Scientist: The target is a ribbon-helix-helix domain-containing protein from Pseudomonadota: MCELFIKADAAQWQSRTHSLRIDGVATSIRIENHFWDTLAEIGARDGMTVAQLITRLWHEAMDADHDLGNFTSFLRVCCARYHALIAAGDVSADLHMPIAGHPAQEILAREQQRRGLRVN

The starting antibody Fv, numbered sequentially along each chain, is: VH: EVQLVESGGGLVQPGGSLRLSCAASGFSSGFITYNWVRQAPGKGLEWVSWIWSKGDIAYYADSVKGRFTISRDNAKNSLSLQMNSLRDEDTAVYYCARQEETGPDQLTEVWGQGTTVTVSS VL: DIQMTQSPSSVSASVGDRVTITCRASQGIYSDVAWYQQKPGKAPKFLIYAASTLHSGVPSRFSGSGSGTDFTLTISSLQPEDFATYYCLQDYKRPLTFGGGTKVEIK

Here is the predicted structure of the unmutated complex.
């Protein structure tokens, strides 16, 4: 058994539902507390509440014609990418630095190159 | 019910300093942010500063940036606004406001009653 | 900075009247608008967030609408306790900015 994973605080994977209205439509999102905490951090870096971040991501995904039928999965991936980009040095680990100030196209290009070099 | 109590207002000369405090009562389980908002005599509301309760992420209005510092004491569930290099135009009633996203379908925001800051020579 | 242009600056109305207050944002802000009520000598009271969602405990005669740049607060049947100053706020991006306020006065 790997204690690093098994003995982590179980509250992290307890799910919570957050309900919001997007363009007059009631929407419920149920994801684990770990991801709620990550979304709150991402939002706070750019001065947004969790509800505001989610609403903006919904609108931006709709404008880009993404499939919103899997929006919860999209949010989890955003959280995972956020941590991976910090670990790669592409996004500052300094929480005082807004995410919006980062060079998105250069970061996306480096991320795509890392994924293309992945083997096995 | 969460209640907010501001303190620390008073009369100060230009160039002086004051520290405002905002004490919150009650327990919370949601995502919390705080704002300071001020209102000059006979004028409208002006946003001053914002802080995320779990971190040291804060934002400031341009008119106060570099002079004011918002901070949190999470152990005491309290908020502070350190005001330095005060000017006549900083004269206002200062309110703290607390927003909490709790549980499904719940966003609440409460305000304190305000504390008065007067900057005059 | 995003300017919030609130109109009218004042309105005289009688109990039972329908009152409409508007705010226009200087750029698109989706639905990131809040509305506040303030009585003299009192702190502001949170009424509406996300343009149209009523805060808990707010009477149903209050409603909000709009998206993009144009937003409206409506009081469907004015009550004696509704005579106050009303403010819109954009919370789309920092710095947060309030409208200039609308004073609702007894006719």

Colleague: All structures and changes in binding here are computed predictions, and none has been checked by measurement.

Scientist: What happens with tyrosine in place of VH Thr33 and leucine in place of VL Tyr30?

Colleague: The pair is expected to help, and becomes the template for further mutations. In CDR-H1, threonine has no steady contact, whereas tyrosine rests against target Thr49 and hydrogen-bonds to the Val50 backbone. In CDR-L1, either residue meets target His59. The new tyrosine's reach may explain the gain, but neither mutation is tested alone.

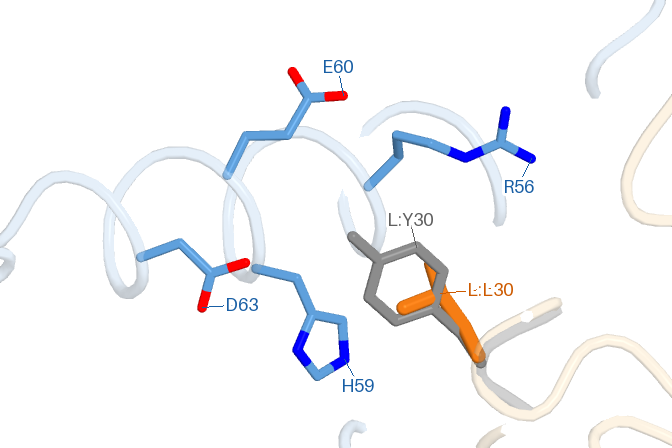
Leucine (orange) in place of VL Tyr30 (gray), with target Arg56, His59, Glu60 and Asp63 in blue. Here and below, any dashes link polar atoms that lie close in one sampled model; some don't hold up in repeat predictions, and the text doesn't count them.

Scientist: How about histidine in place of VH Tyr33 and tyrosine in place of VH Glu101, in CDR-H3?

Colleague: Predicted affinity is far lower, so the template stays. The original residues hydrogen-bond to the target backbone at Val50 and Ala51. Disturbing both could be costly, but the variant cannot be placed reliably enough to tell.

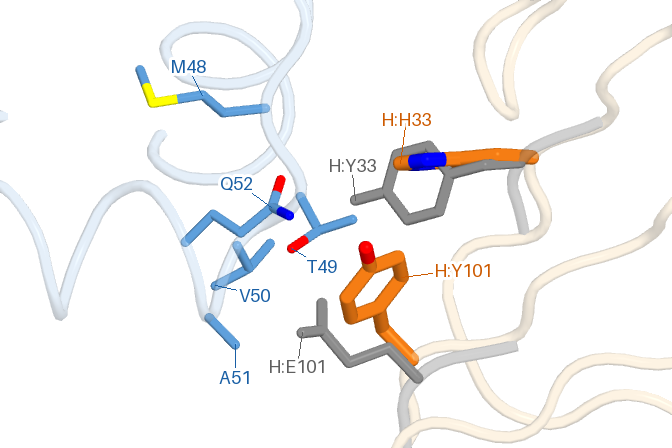
VH His33 and Tyr101 overlaid on the template's pose, beside target Met48 through Gln52.

Scientist: And arginine in place of VL Ser31, with asparagine in place of VL Asp91?

Colleague: Predicted binding is about the same, and neither is kept. Arginine only grazes target Asp23, where serine has no steady partner. In CDR-L3, asparagine preserves the backbone and side-chain hydrogen bonds to target Gln52, suggesting the charge is unnecessary.

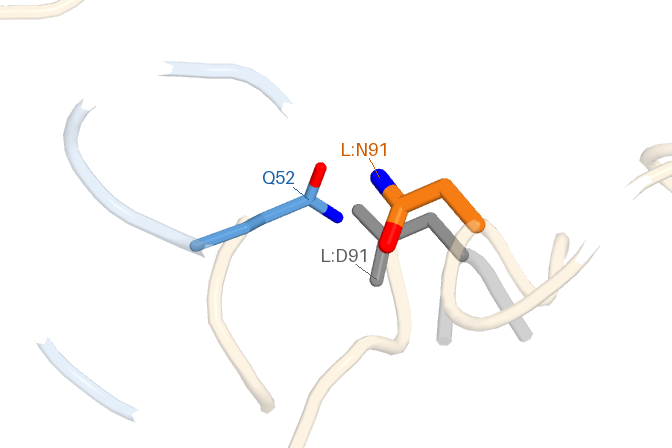
Asparagine in place of VL Asp91, beside target Gln52.

Scientist: What about alanine in place of VL Asp91, alone?

Colleague: The calculation has no clear preference, so aspartate stays. Alanine loses the side-chain hydrogen bond to target Gln52 but retains the backbone one, so the side-chain bond appears dispensable.

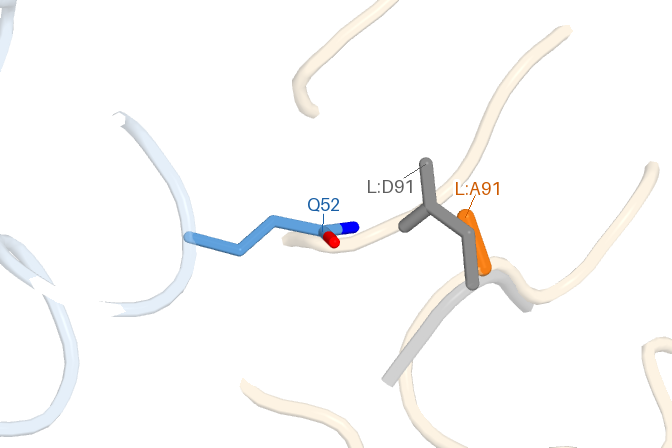
Alanine in place of VL Asp91, beside target Gln52.

Scientist: In the same loop, how does methionine fare in place of VL Arg94?

Colleague: It is favored by the calculation and joins the template. Both residues lie against target Gly47, and an uncharged, flexible side chain may suit that spot better. Elsewhere, VH Ser29 gains a backbone hydrogen bond to target Arg16 and VH Phe31 reaches target His18, while VL Leu30 leaves target His59, so the cause need not be local.

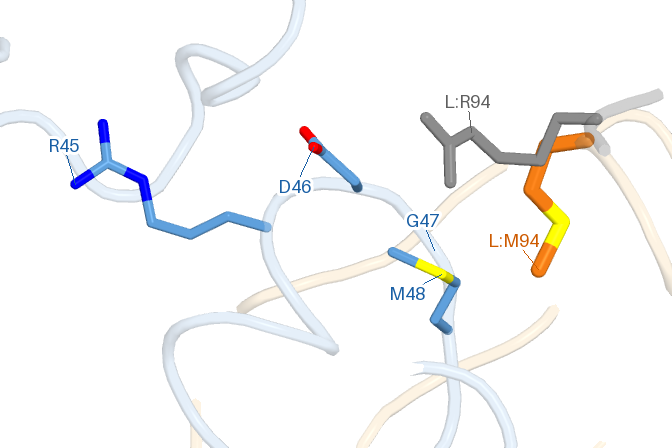
Methionine in place of VL Arg94, near target Arg45 through Met48.

Scientist: What of tyrosine in place of VH Ser29 and glutamine in place of VL Asp91?

Colleague: Predicted affinity holds level, and the template stands. Tyrosine trades serine's backbone hydrogen bond to target Arg16 for a glancing contact. Glutamine keeps the backbone bond to target Gln52, which needs no particular side chain.

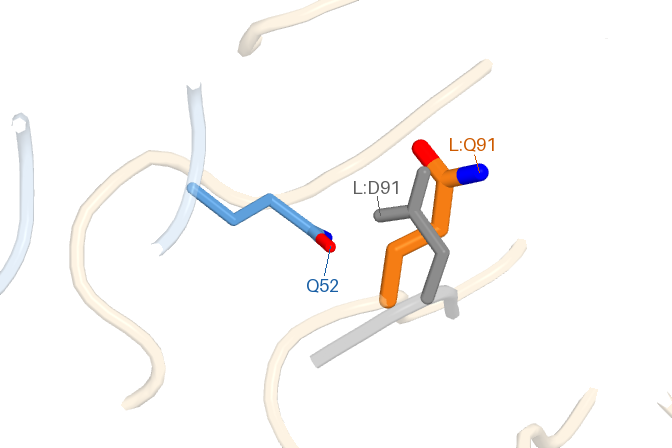
Glutamine in place of VL Asp91, beside target Gln52.

Scientist: And aspartate in place of VH Tyr33, with glutamine in place of VL Tyr92?

Colleague: This round is expected to hurt and is set aside. The short aspartate loses tyrosine's contacts with target Thr49 and Val50. Glutamine still lies against target Arg56, but without the backbone hydrogen bond. The salt bridge from VH Lys54 to target Asp37 also goes. Either mutation could be responsible.

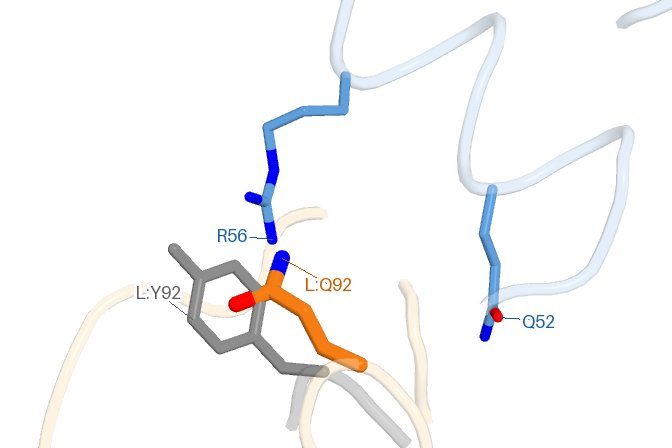
Glutamine in place of VL Tyr92, with target Gln52 and Arg56.

Scientist: Suppose phenylalanine goes in place of both VH Trp52 and VH Glu101?

Colleague: By the model, binding is about as likely, and neither is adopted. The smaller CDR-H2 ring keeps target Ala40 and Ala44 but loses Glu41. VH Phe101 gives up the hydrogen bond to the target's Ala51 backbone and nestles against His18, Val50 and Ala51. Added packing may offset the losses.

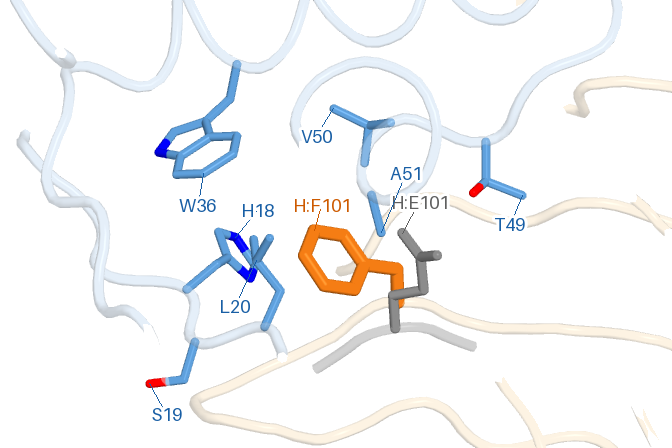
Phenylalanine in place of VH Glu101, near target His18, Val50 and Ala51.

Scientist: What about arginine in place of VH Glu101 and leucine in place of VH Asp105?

Colleague: The pair is disfavored by the calculation and dropped. Arginine hydrogen-bonds to the target backbone at Ser19 instead of Ala51. Leucine touches target Ser19 and Ala26 but cannot form aspartate's salt bridge to Arg21. The new contacts apparently fail to repay the old ones.

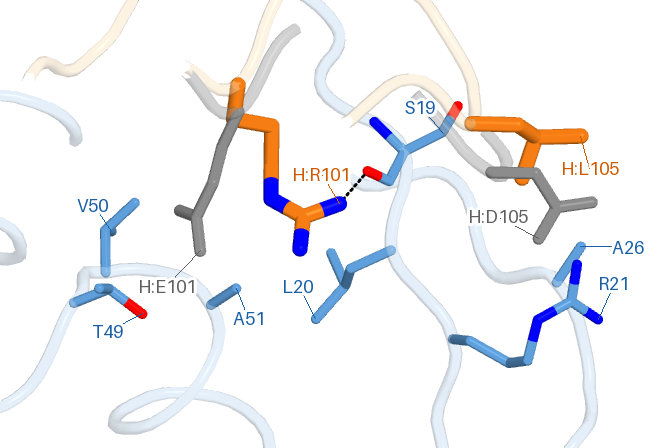
VH Arg101 and Leu105, with target Ser19, Arg21, Ala26 and Ala51.

Scientist: How do asparagine in place of VH Phe31 and tryptophan in place of VL Leu96 do?

Colleague: Predicted affinity is higher, and both enter the template. The local contacts don't explain it: phenylalanine lies against target His18, Trp36, Ala40 and Val50, while asparagine merely brushes the last two. Tryptophan skims target Gly47, where leucine makes no steady contact. VH Glu101 does gain packing against target Thr49 and Val50, and a hydrogen bond to the Val50 backbone as VH Tyr33 loses its own, so the loops may settle differently.

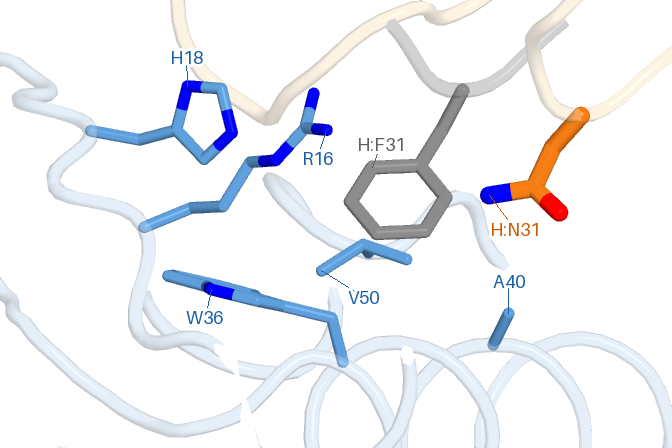
Asparagine in place of VH Phe31, near target His18, Trp36, Ala40 and Val50.

Scientist: And histidine in place of both VH Glu101 and VH Gly103?

Colleague: That is expected to hurt badly, so neither stays. VH His101 meets target His18 but abandons the backbone hydrogen bonds at Val50 and Ala51. VH His103 loses glycine's faint touch on target His18. Neighboring VH Pro104 leaves target Leu20, Trp36 and Ala51, suggesting that CDR-H3 is displaced from a hydrophobic patch.

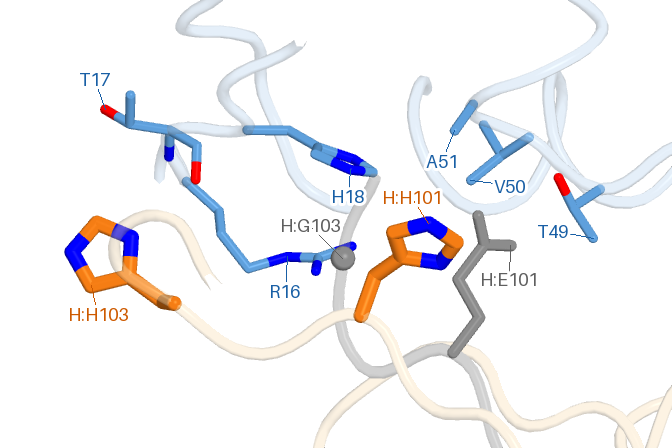
VH His101 and His103, with target His18, Thr49, Val50 and Ala51.

Scientist: What follows from methionine in place of VH Asn31 and tryptophan in place of VH Tyr33?

Colleague: The variant is much less likely to bind, by the model, and the template remains. Methionine makes fuller contact than asparagine, at target Trp36 and Ala40, and tryptophan retains Thr49. However, VH Pro104 loses target Leu20 and Ala51, and VH Asp105 loses its hydrogen bond to target His18. Extra bulk in CDR-H1 may crowd CDR-H3.

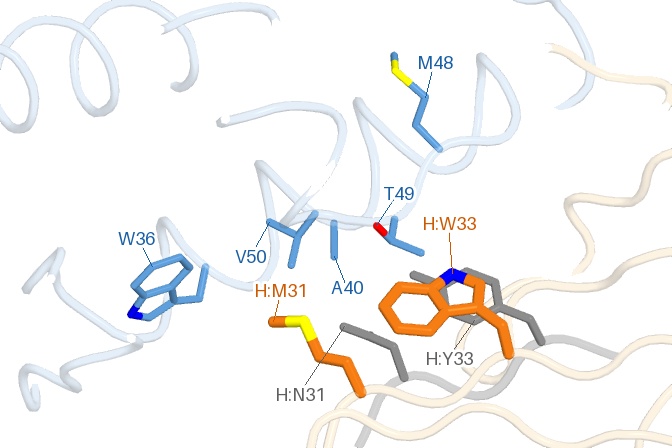
VH Met31 and Trp33, with target Trp36, Ala40, Thr49 and Val50.

Scientist: How about glutamate in place of VH Gly103 and leucine in place of VH Pro104?

Colleague: Predicted affinity hardly moves, so the template is unchanged. Glutamate hydrogen-bonds to target His18, and leucine adds target Val50 to proline's contacts. Meanwhile VH Asp105 loses its hydrogen bonds to target His18 and Ser19, perhaps cancelling the gains.

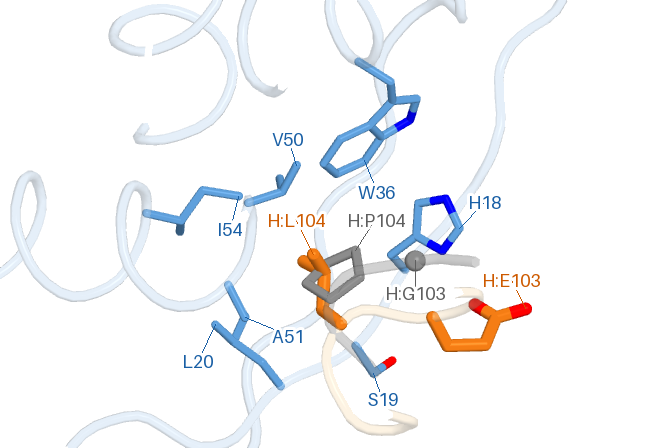
VH Glu103 and Leu104, with target His18, Leu20, Trp36 and Val50.

Scientist: And tyrosine in place of VH Trp50, with asparagine in place of VH Thr102?

Colleague: This round is strongly disfavored by the calculation and discarded. In the template, the CDR-H2 tryptophan covers target Ala44 and Gly47, while threonine just reaches target His18. A broad ring may suit those small residues, but with no trustworthy pose for the variant, that is conjecture.

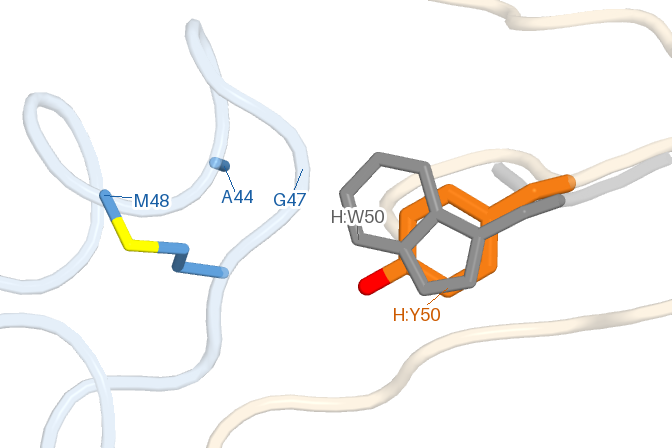
Tyrosine in place of VH Trp50, overlaid on the template's pose near target Ala44, Gly47 and Met48.

Scientist: What about glycine in place of VH Asp56 and leucine in place of VH Pro104?

Colleague: This variant is more likely to bind, by the model, and becomes the template. Leucine keeps proline's contacts with target His18, Leu20, Trp36 and Ala51, and adds Val50 and Ile54. In CDR-H2, glycine loses a backbone hydrogen bond to target His96, and VH Asp105 again releases target His18 and Ser19. Fuller hydrophobic packing is a plausible reason, but leucine brings no net gain alongside VH Glu103, so the credit belongs to the pair.

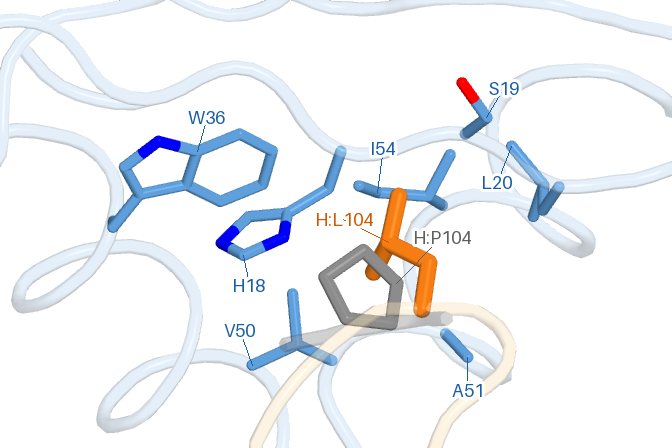
Leucine in place of VH Pro104, among target Leu20, Trp36, Val50, Ala51 and Ile54.

Scientist: How does serine in place of VH Tyr33 fare with glutamate in place of VH Gly103?

Colleague: Predicted affinity is lower, and both are left out. Glutamate hydrogen-bonds to target His18, but serine loses the ring's contact with target Thr49, and VH Tyr59 and VL Met94 slip off target Gly47. The missing ring is the likelier cause, though it isn't isolated.

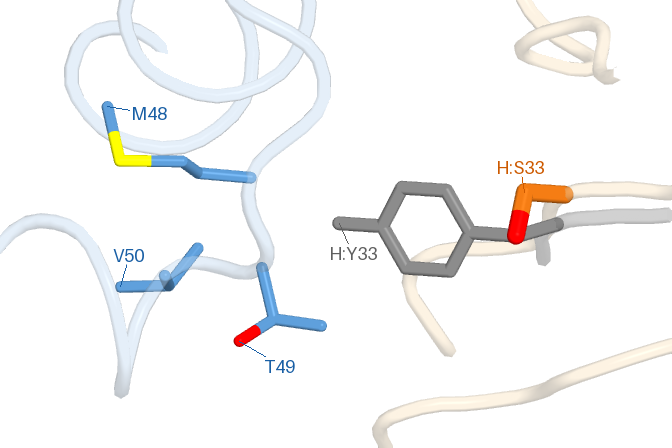
Serine in place of VH Tyr33, beside target Met48, Thr49 and Val50.

Scientist: And threonine in place of VH Ala58, with glutamate in place of VH Gly103?

Colleague: No real change is expected, and the template stays. Either CDR-H2 residue only grazes target His96. Glutamate again bonds to target His18, but VH Leu104 loses target Ile54. An added hydrogen bond need not bring a net benefit.

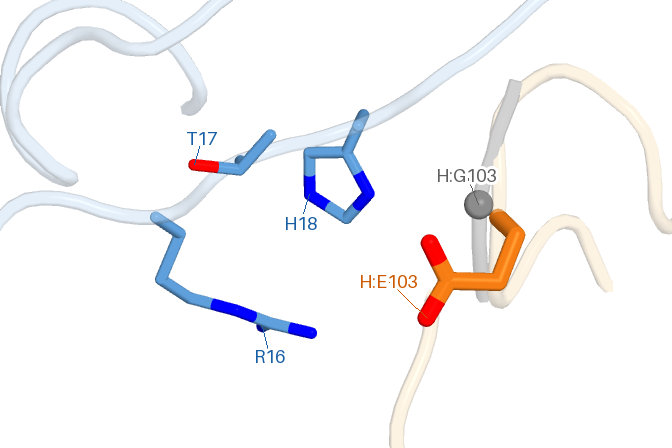
Glutamate in place of VH Gly103, near target Arg16, Thr17 and His18.

Scientist: Which design ranks highest overall?

Colleague: The current template, with predicted affinity far above the start. It carries VH Asn31, Tyr33, Gly56 and Leu104, plus VL Leu30, Met94 and Trp96: VH: EVQLVESGGGLVQPGGSLRLSCAASGFSSGNIYYNWVRQAPGKGLEWVSWIWSKGGIAYYADSVKGRFTISRDNAKNSLSLQMNSLRDEDTAVYYCARQEETGLDQLTEVWGQGTTVTVSS VL: DIQMTQSPSSVSASVGDRVTITCRASQGILSDVAWYQQKPGKAPKFLIYAASTLHSGVPSRFSGSGSGTDFTLTISSLQPEDFATYYCLQDYKMPWTFGGGTKVEIK

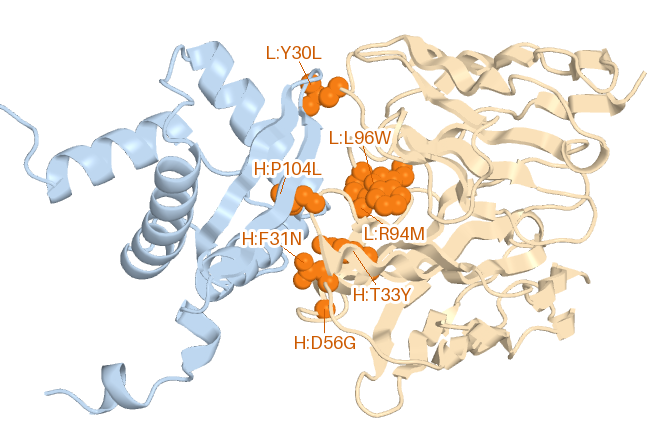
The final complex, with the target pale blue, the binder pale orange and side chains that differ from the start as orange spheres.

Scientist: So what does this target want from a binder?

Colleague: The predictions favor tyrosine at VH 33 against target Thr49, and a hydrophobic residue such as leucine at VH 104 against target Leu20, Trp36 and Val50. VH Glu101 supplies hydrogen bonds to the target's Val50 and Ala51 backbone, though phenylalanine's packing may substitute. Aromatic and aliphatic side chains at VH Trp50, Trp52, Ile57 and Tyr59 cover the target from Ala40 to Gly47.

In VL, methionine is favored over arginine at 94. VL Asp32 forms a salt bridge with target Arg56, VL Tyr92 lies against that same arginine, and VL 91 tolerates varied side chains while its backbone holds target Gln52.

The calculations argue against small polar residues or tryptophan at VH 33, histidine or arginine at VH 101, shrinking VH Trp50, and pulling CDR-H3 off its hydrophobic patch, although each warning rests on paired mutations.